Researcher: The target is a resolvase protein from Eubacteriales, possibly just one domain of it: MQFAGKIKALFLHFFEWRYEMRIAYVRVSTEEQNEARQREALKQYRIEKWFCEKRSAKDTNRPQLEAMLEFARSGDTIYIHDFSRLARNTQDLLRLVQRMQQKEIQLISCQEQIDTATATGKLMLTMIAAINEFERSILLERQKEGIAIAKREKRYQGRKRIQQPDSFELLYGRYRDHKVTKSEIARQLEISRPTVDRLIKEMETGHKGKS

The starting design is a 63-residue minibinder: SKREFRKMLLKIFKKISKYDPKTQKKLFKSFLKLLRFFNKKYGFDLFSEEEIREMFLEFLRKR

Predicted complex (target, then binder):
Amino acid sequence: MQFAGKIKALFLHFFEWRYEMRIAYVRVSTEEQNEARQREALKQYRIEKWFCEKRSAKDTNRPQLEAMLEFARSGDTIYIHDFSRLARNTQDLLRLVQRMQQKEIQLISCQEQIDTATATGKLMLTMIAAINEFERSILLERQKEGIAIAKREKRYQGRKRIQQPDSFELLYGRYRDHKVTKSEIARQLEISRPTVDRLIKEMETGHKGKS
Amino acid sequence: SKREFRKMLLKIFKKISKYDPKTQKKLFKSFLKLLRFFNKKYGFDLFSEEEIREMFLEFLRKR
Repeated sequence: MQFAGKIKALFLHFFEWRYEMRIAYVRVSTEEQNEARQREALKQYRIEKWFCEKRSAKDTNRPQLEAMLEFARSGDTIYIHDFSRLARNTQDLLRLVQRMQQKEIQLISCQEQIDTATATGKLMLTMIAAINEFERSILLERQKEGIAIAKREKRYQGRKRIQQPDSFELLYGRYRDHKVTKSEIARQLEISRPTVDRLIKEMETGHKGKS
Repeated sequence: SKREFRKMLLKIFKKISKYDPKTQKKLFKSFLKLLRFFNKKYGFDLFSEEEIREMFLEFLRKR
């Protein structure tokens, strides 16, 4: 009896040690009700634990995702239908895959046919990181462009505001002679068309005082 | 920009090129699938998938 109990306990311990847990994560938006398609695609993997969420793609609150990541242990495998079910963007995907890698959790995505436990899985992290770096460089480029445009507009607005009446007077003469248009004046002085209209009106009001 | 996208491609191509030809094809296909997932943000309209494939083949021949 006592030896039989120990053998049974050892067998159960060995049996538990041997089995990695296969976990599925399924997310559908409130507008997409096709959970069954994802479950059908994942049935072939003999899933032992399901985590299911009904959240829109914009929702950052994913309690089932967090519960799954806390539940999963080293050696477990997480199955998803495709990366869009797991992550909203490249930064999100990189963070989640790195978290799984640190916990020694394997990720398999059926549609992309990617398995993070393989040599290709290690390269997948490199690919995701490279895409994230590219996205970030594009965002920085746009920020620098916006800052440069703002500095240019501030410099021109200040300079033109404080007086180039001589430059405007010369162009106004050409405008009166039909040699330049209002749009050309705006372009050459780098001021807005309404500003050109206002300056012309001020000029003509002053010249109407010909008396 | 095309320049930054090309730099990303070359980094990936260099890593893929270290494997045997059969594995290279598998890895390149996986890379394209990953790019499709993020296509909305990276603009595959900078280069078509066929152009990217031609760039990869050219990279392999020149190295």

Where do they meet?

Modeller: The structures and outcomes here all come from prediction, with no binding measured. The binder lays two helices against a largely helical, hydrophobic surface. Its first helix follows the target from Leu123 to Phe134, while its second also reaches target Phe83, Thr90 and Glu112. Each mutant is built on the best design so far, the incumbent.

Researcher: Take methionine 8 to serine. In the binder's first helix, Met8 rests on target Ala130, Ile131 and Phe134. Does the mutant retain less predicted affinity than the starting design?

Modeller: Yes, it retains less, and it cannot be placed confidently. Serine is probably too short and polar to cover that hydrophobic patch. Met8 stays.

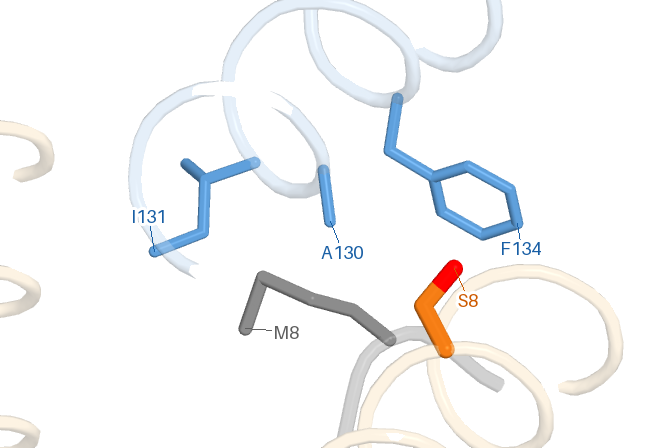
Methionine 8 to serine beside target Ala130, Ile131 and Phe134, with the old side chain gray, the new one orange and target residues blue. Dashes in these pictures mark polar contacts in a single prediction; some don't hold up in repeat predictions, and the text doesn't count them.

Researcher: One turn earlier, Glu4 lies against target Phe134. With glutamate 4 to tyrosine, does predicted binding go down?

Modeller: No, it stays about level. The ring keeps Phe134 and also reaches target Ser137 and Glu141, but these added contacts bring no clear gain, so the substitution is dropped.

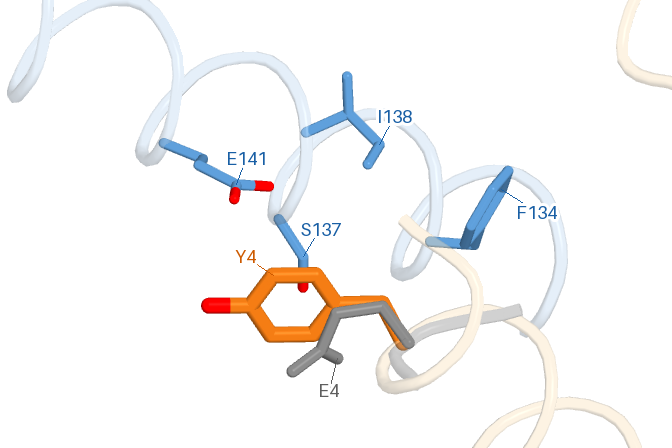
Glutamate 4 to tyrosine, with target Phe134, Ser137, Ile138 and Glu141.

Researcher: Phe44, in the loop after the binder's second helix, has no stable contact with the target. Suppose we have phenylalanine 44 to tyrosine. Is the binder expected to be poorer?

Modeller: No, better, and it becomes the incumbent. Tyr44 sits against target Phe134 and hydrogen-bonds to Glu135. The added hydroxyl plausibly gives the ring a polar anchor beside the hydrophobic patch.

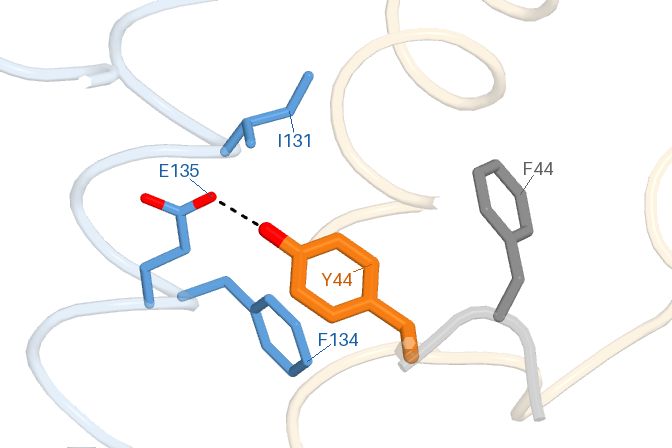
Phenylalanine 44 to tyrosine, with target Ile131, Phe134 and Glu135.

Researcher: Now glutamate 4 to lysine, with leucine 27 to asparagine, serine 30 to valine and phenylalanine 38 to tyrosine in the second helix. On the target, Glu4 touches Phe134, Leu27 meets Thr120 and Leu123, Ser30 grazes Ile114, and Phe38 covers Thr90 and Ile131. Is predicted binding stronger or weaker?

Modeller: Stronger, so all four carry forward. Lys4 adds a salt bridge to target Glu141, and Val30 settles against Ile114. Asn27 keeps Leu123, and Tyr38 keeps Thr90. The charge pair and valine's hydrophobic bulk could both help, but neither is tested alone.

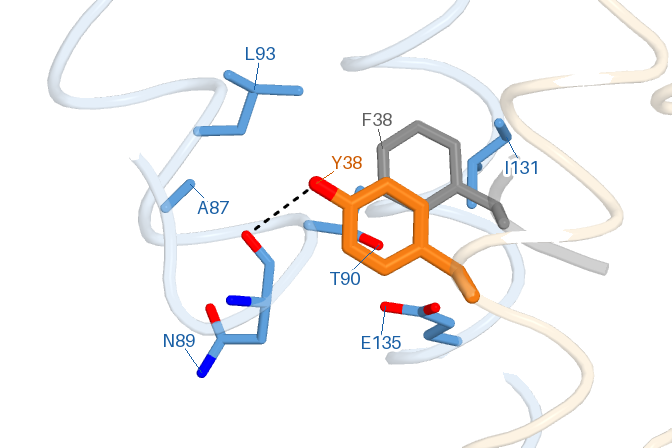
Phenylalanine 38 to tyrosine, with target residues including Thr90, Leu93, Ile131 and Glu135.

Researcher: In the first helix, consider lysine 4 to arginine, phenylalanine 5 to tyrosine, lysine 11 to glutamine and isoleucine 12 to methionine. Lys4 pairs with target Glu141, Lys4 and Phe5 touch Phe134, Lys11 brushes Glu133, and Ile12 meets Thr126, Met127 and Ala130. Is this mutant predicted to bind worse than the incumbent?

Modeller: Yes, worse, and it is discarded. Tyr5 and Met12 keep the same partners, while Gln11 has no lasting contact. Arg4 trades the salt bridge for a hydrogen bond to the backbone of target Ser137. That may cost something, though any of the four could be responsible.

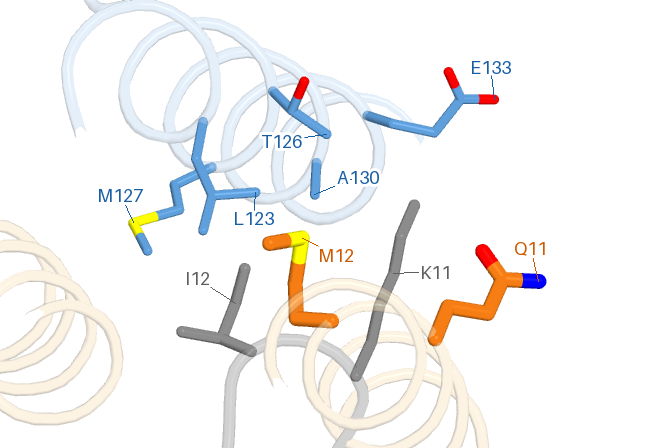
Isoleucine 12 to methionine and lysine 11 to glutamine, with target Leu123, Thr126, Met127, Ala130 and Glu133.

Researcher: What about serine 1 to aspartate, asparagine 27 to glutamate, tyrosine 44 to valine and leucine 46 to glycine? Ser1 skims target Phe134, Ile138 and Glu141, Asn27 touches Leu123, Tyr44 now has no stable contact, and Leu46 grazes Phe134. Help, hindrance or neither?

Modeller: A large predicted hindrance, with no reliable pose, so none is kept. Putting a charge beside target Leu123 and shrinking two loop side chains are both plausible causes.

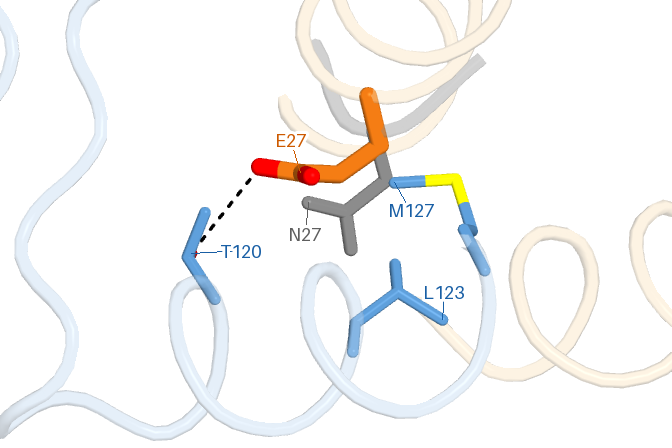
Asparagine 27 to glutamate, with target Thr120, Leu123 and Met127.

Researcher: Lys26, in the second helix, only brushes target Gln113. Does lysine 26 to glutamate leave less predicted affinity?

Modeller: No, about the same, and the incumbent stands. Glu26 makes no persistent contact. In this design the lysine apparently has little to lose.

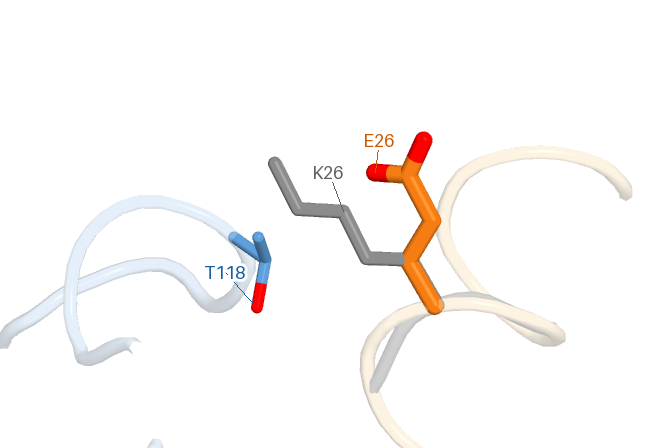
Lysine 26 to glutamate near target Thr118, with the old binder laid onto the new pose.

Researcher: Further along, Lys33 leans on target Glu112 and hydrogen-bonds to the backbone of Gln111. After lysine 33 to isoleucine, does modelled binding fall?

Modeller: No, it holds roughly level. Ile33 still touches Glu112 without the hydrogen bond, suggesting that bond is dispensable here. Lys33 remains.

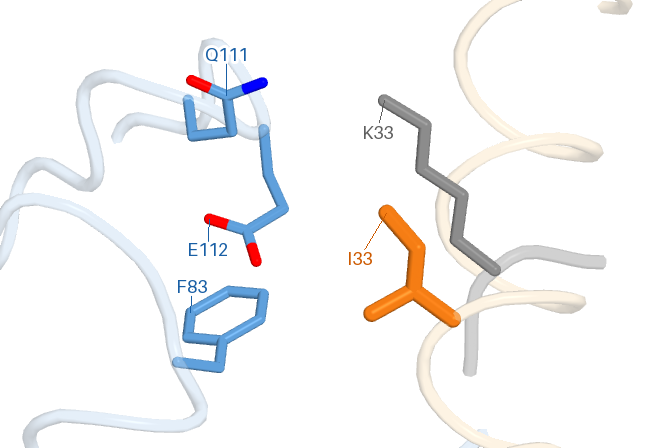
Lysine 33 to isoleucine, with target Phe83, Gln111 and Glu112.

Researcher: Its neighbour Leu34 nestles among target Phe83, Met124, Met127 and Ile128. Would leucine 34 to lysine make a poorer binder in the prediction?

Modeller: Yes, far poorer, with no trustworthy pose. Burying a charge among those hydrophobic side chains is probably very costly. Leu34 is retained.

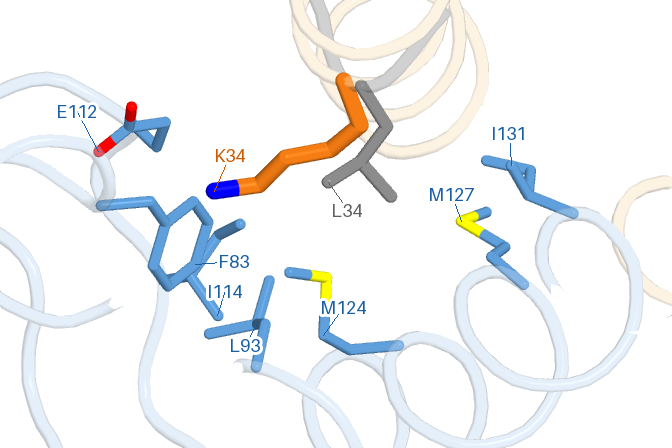
Leucine 34 to lysine, with the mutant laid onto the earlier pose, among target residues including Phe83, Met124 and Met127.

Researcher: Back in the first helix, Lys15 lies on target Leu123 and Thr126. With lysine 15 to glutamate, is computed binding stronger or weaker?

Modeller: Stronger, giving a new incumbent. Glu15 hydrogen-bonds to target Thr126 and touches Lys122, where a negative charge should be more welcome than a positive one. The pose also shifts, bringing binder Ile16 onto target Leu123 and binder Val30 onto target Thr120, so the gain may not be purely local.

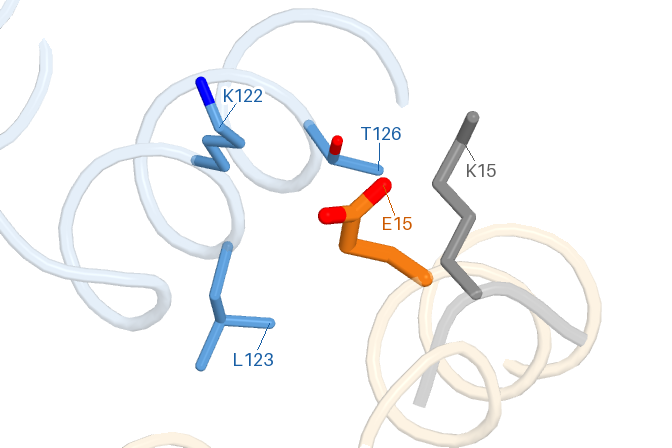
Lysine 15 to glutamate, with target Lys122, Leu123 and Thr126.

Researcher: Phe37, in the second helix, contacts target Phe83, Arg88, Asn89 and Thr90. Is phenylalanine 37 to glutamine predicted to bind worse?

Modeller: No, better, and it is adopted. Gln37 hydrogen-bonds to target Thr90 and the backbone of Arg88, and still touches Asn89. An amide seems to suit this polar rim better than a ring. Binder Lys33 also gains a salt bridge to target Glu112.

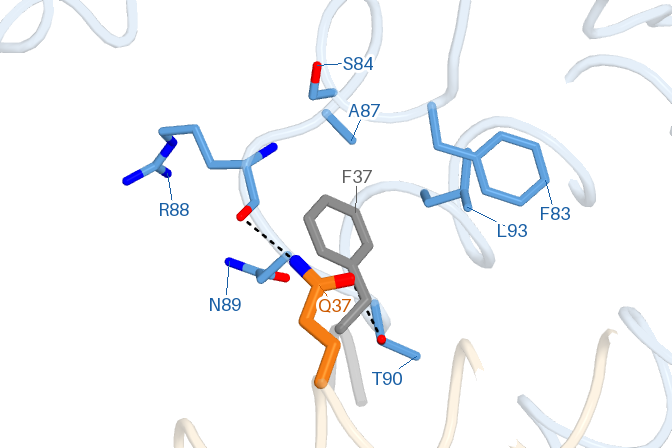
Phenylalanine 37 to glutamine, with target residues including Phe83, Arg88, Asn89 and Thr90.

Researcher: Take lysine 4 to glutamate, phenylalanine 5 to histidine, glutamate 15 to lysine and glutamine 37 to tyrosine. Lys4 touches target Phe134, Ser137 and Ile138, Phe5 meets Phe134, Glu15 meets Lys122 and Thr126, and Gln37 bonds to Arg88 and Thr90. What is the verdict?

Modeller: A major hindrance in the prediction, and no pose is credible. The mutant undoes the favourable change at 15 and returns a ring to 37, which may explain part of it, but the effects cannot be separated. The incumbent stays.

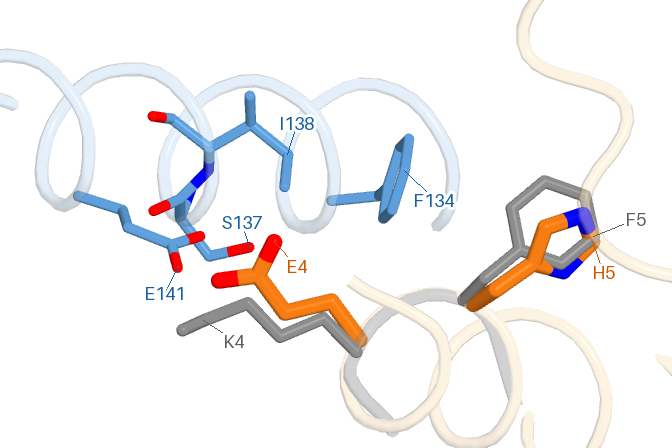
Lysine 4 to glutamate and phenylalanine 5 to histidine, with the mutant laid onto the earlier pose, beside target Phe134, Ser137, Ile138 and Glu141.

Researcher: Consider serine 17 to alanine, asparagine 27 to histidine, valine 30 to phenylalanine and tyrosine 44 to aspartate. Ser17 has no regular partner. On the target, Asn27 hydrogen-bonds to Thr120 and touches Leu123, Val30 meets both of those and Ile114, and Tyr44 rests on Phe134. Is less affinity predicted?

Modeller: Yes, much less, so it is set aside. Ala17 still has no partner, His27 lacks the hydrogen bond, and Asp44 leaves target Phe134. Phe30 reaches target Met124 and Met127 instead of valine's partners, and the pose moves. The larger ring may displace the helix, though it is only one suspect.

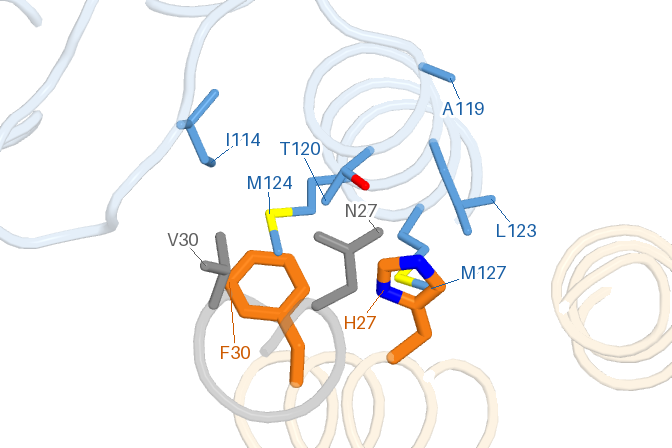
Asparagine 27 to histidine and valine 30 to phenylalanine, with target residues including Ile114, Thr120, Leu123 and Met127.

Researcher: Asn27 bonds to target Thr120 and lies against Leu123. With asparagine 27 to aspartate alone, does predicted binding drop?

Modeller: Yes, sharply, and Asn27 stays. Asp27 keeps the same contacts, so they don't explain it. However, binder Lys26 loses a hydrogen bond to target Gln113, and binder Val30 leaves target Ile114 and Leu123. A negative charge may be poorly tolerated here, which would also fit the mutant containing Glu27.

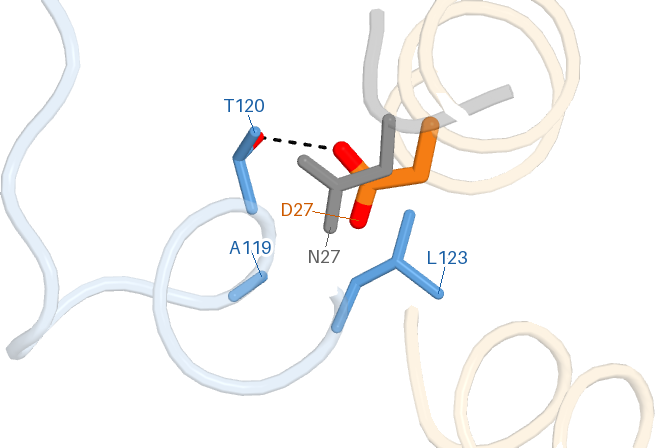
Asparagine 27 to aspartate, with target Ala119, Thr120 and Leu123.

Researcher: In this incumbent, Lys26 hydrogen-bonds to the backbone of target Gln113. Suppose we revisit lysine 26 to glutamate. Is a poorer binder expected?

Modeller: Yes, a far poorer one, so Lys26 remains. Glu26 has no stable partner, and binder Val30 slips off target Ile114 and Thr120. The same substitution was neutral earlier, probably because the lysine had not yet formed that bond, which glutamate cannot donate.

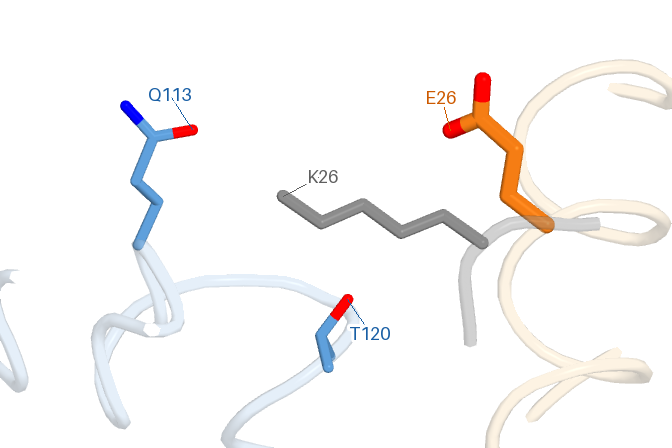
Lysine 26 to glutamate, with target Gln113 and Thr120.

Researcher: Lys4 lies along target Phe134, Ser137 and Ile138, and Lys41, in the second helix, touches Asn89. With lysine 4 to methionine and lysine 41 to methionine, is predicted binding stronger or weaker?

Modeller: Stronger, and both are kept. The methionines have the same partners, and binder Leu34 regains target Met124. Neither lysine has a salt bridge in the design being changed, so uncharged chains may pack there at less cost. Which matters more is unknown.

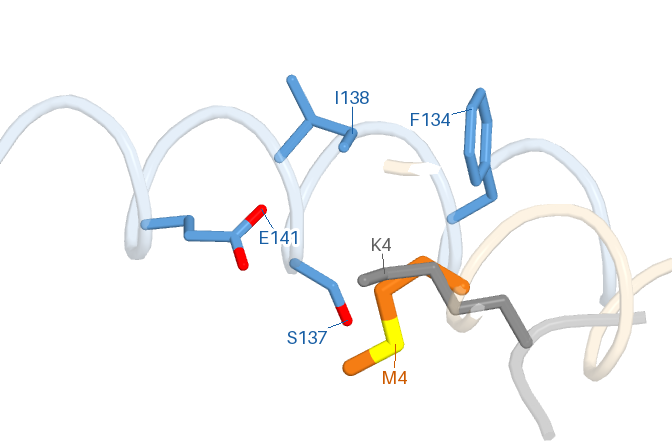
Lysine 4 to methionine, with target Phe134, Ser137, Ile138 and Glu141.

Researcher: Gly43, in the binder's loop, makes no lasting target contact. Is glycine 43 to glutamate predicted to bind worse?

Modeller: No, it is about equivalent, and is not adopted. Glu43 finds no steady partner either, which probably explains the lack of effect.

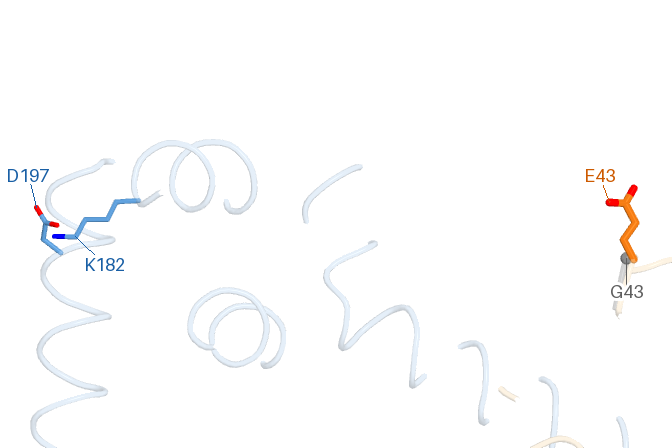
Glycine 43 to glutamate, with target Lys182 and Asp197.

Researcher: Which design is best overall?

Modeller: The one carrying Met4, Glu15, Asn27, Val30, Gln37, Tyr38, Met41 and Tyr44. It is predicted to bind far better than the start, with a confidently modelled interface: SKRMFRKMLLKIFKEISKYDPKTQKKNFKVFLKLLRQYNKMYGYDLFSEEEIREMFLEFLRKR

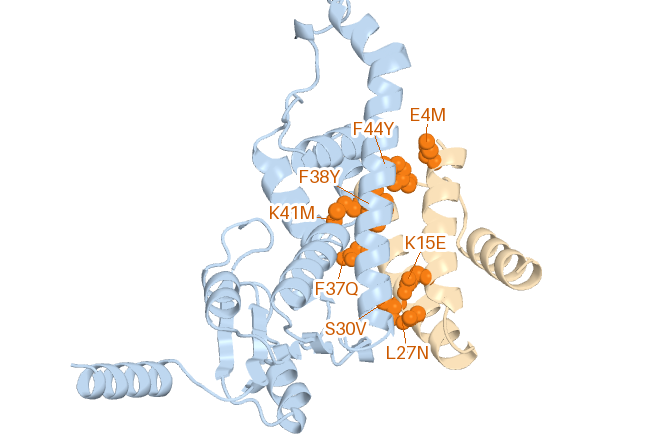
The final complex, with the target pale blue, the binder pale orange and side chains that differ from the start as orange spheres.

Researcher: What does this target want from a binder?

Modeller: The predictions favour a hydrophobic centre, with binder Met8 on target Ala130, Ile131 and Phe134, and binder Leu34 on target Phe83, Met124 and Met127. Binder Phe5, Ile12, Val30, Phe31 and Tyr38 extend that packing, though none is tested singly.

Around it, they favour matched polar groups: binder Glu15 near target Lys122, Lys26 bonding to target Gln113, neutral Asn27 at target Thr120, and Gln37 at target Thr90. Tyrosine is preferred to phenylalanine at binder position 44, and methionines at 4 and 41 do well as a pair. Positions 33 and 43 tolerate the substitutions tried.

They disfavour a small polar residue at binder position 8, a buried charge at 34, and an acid at 27, or at 26 once its lysine engages the target.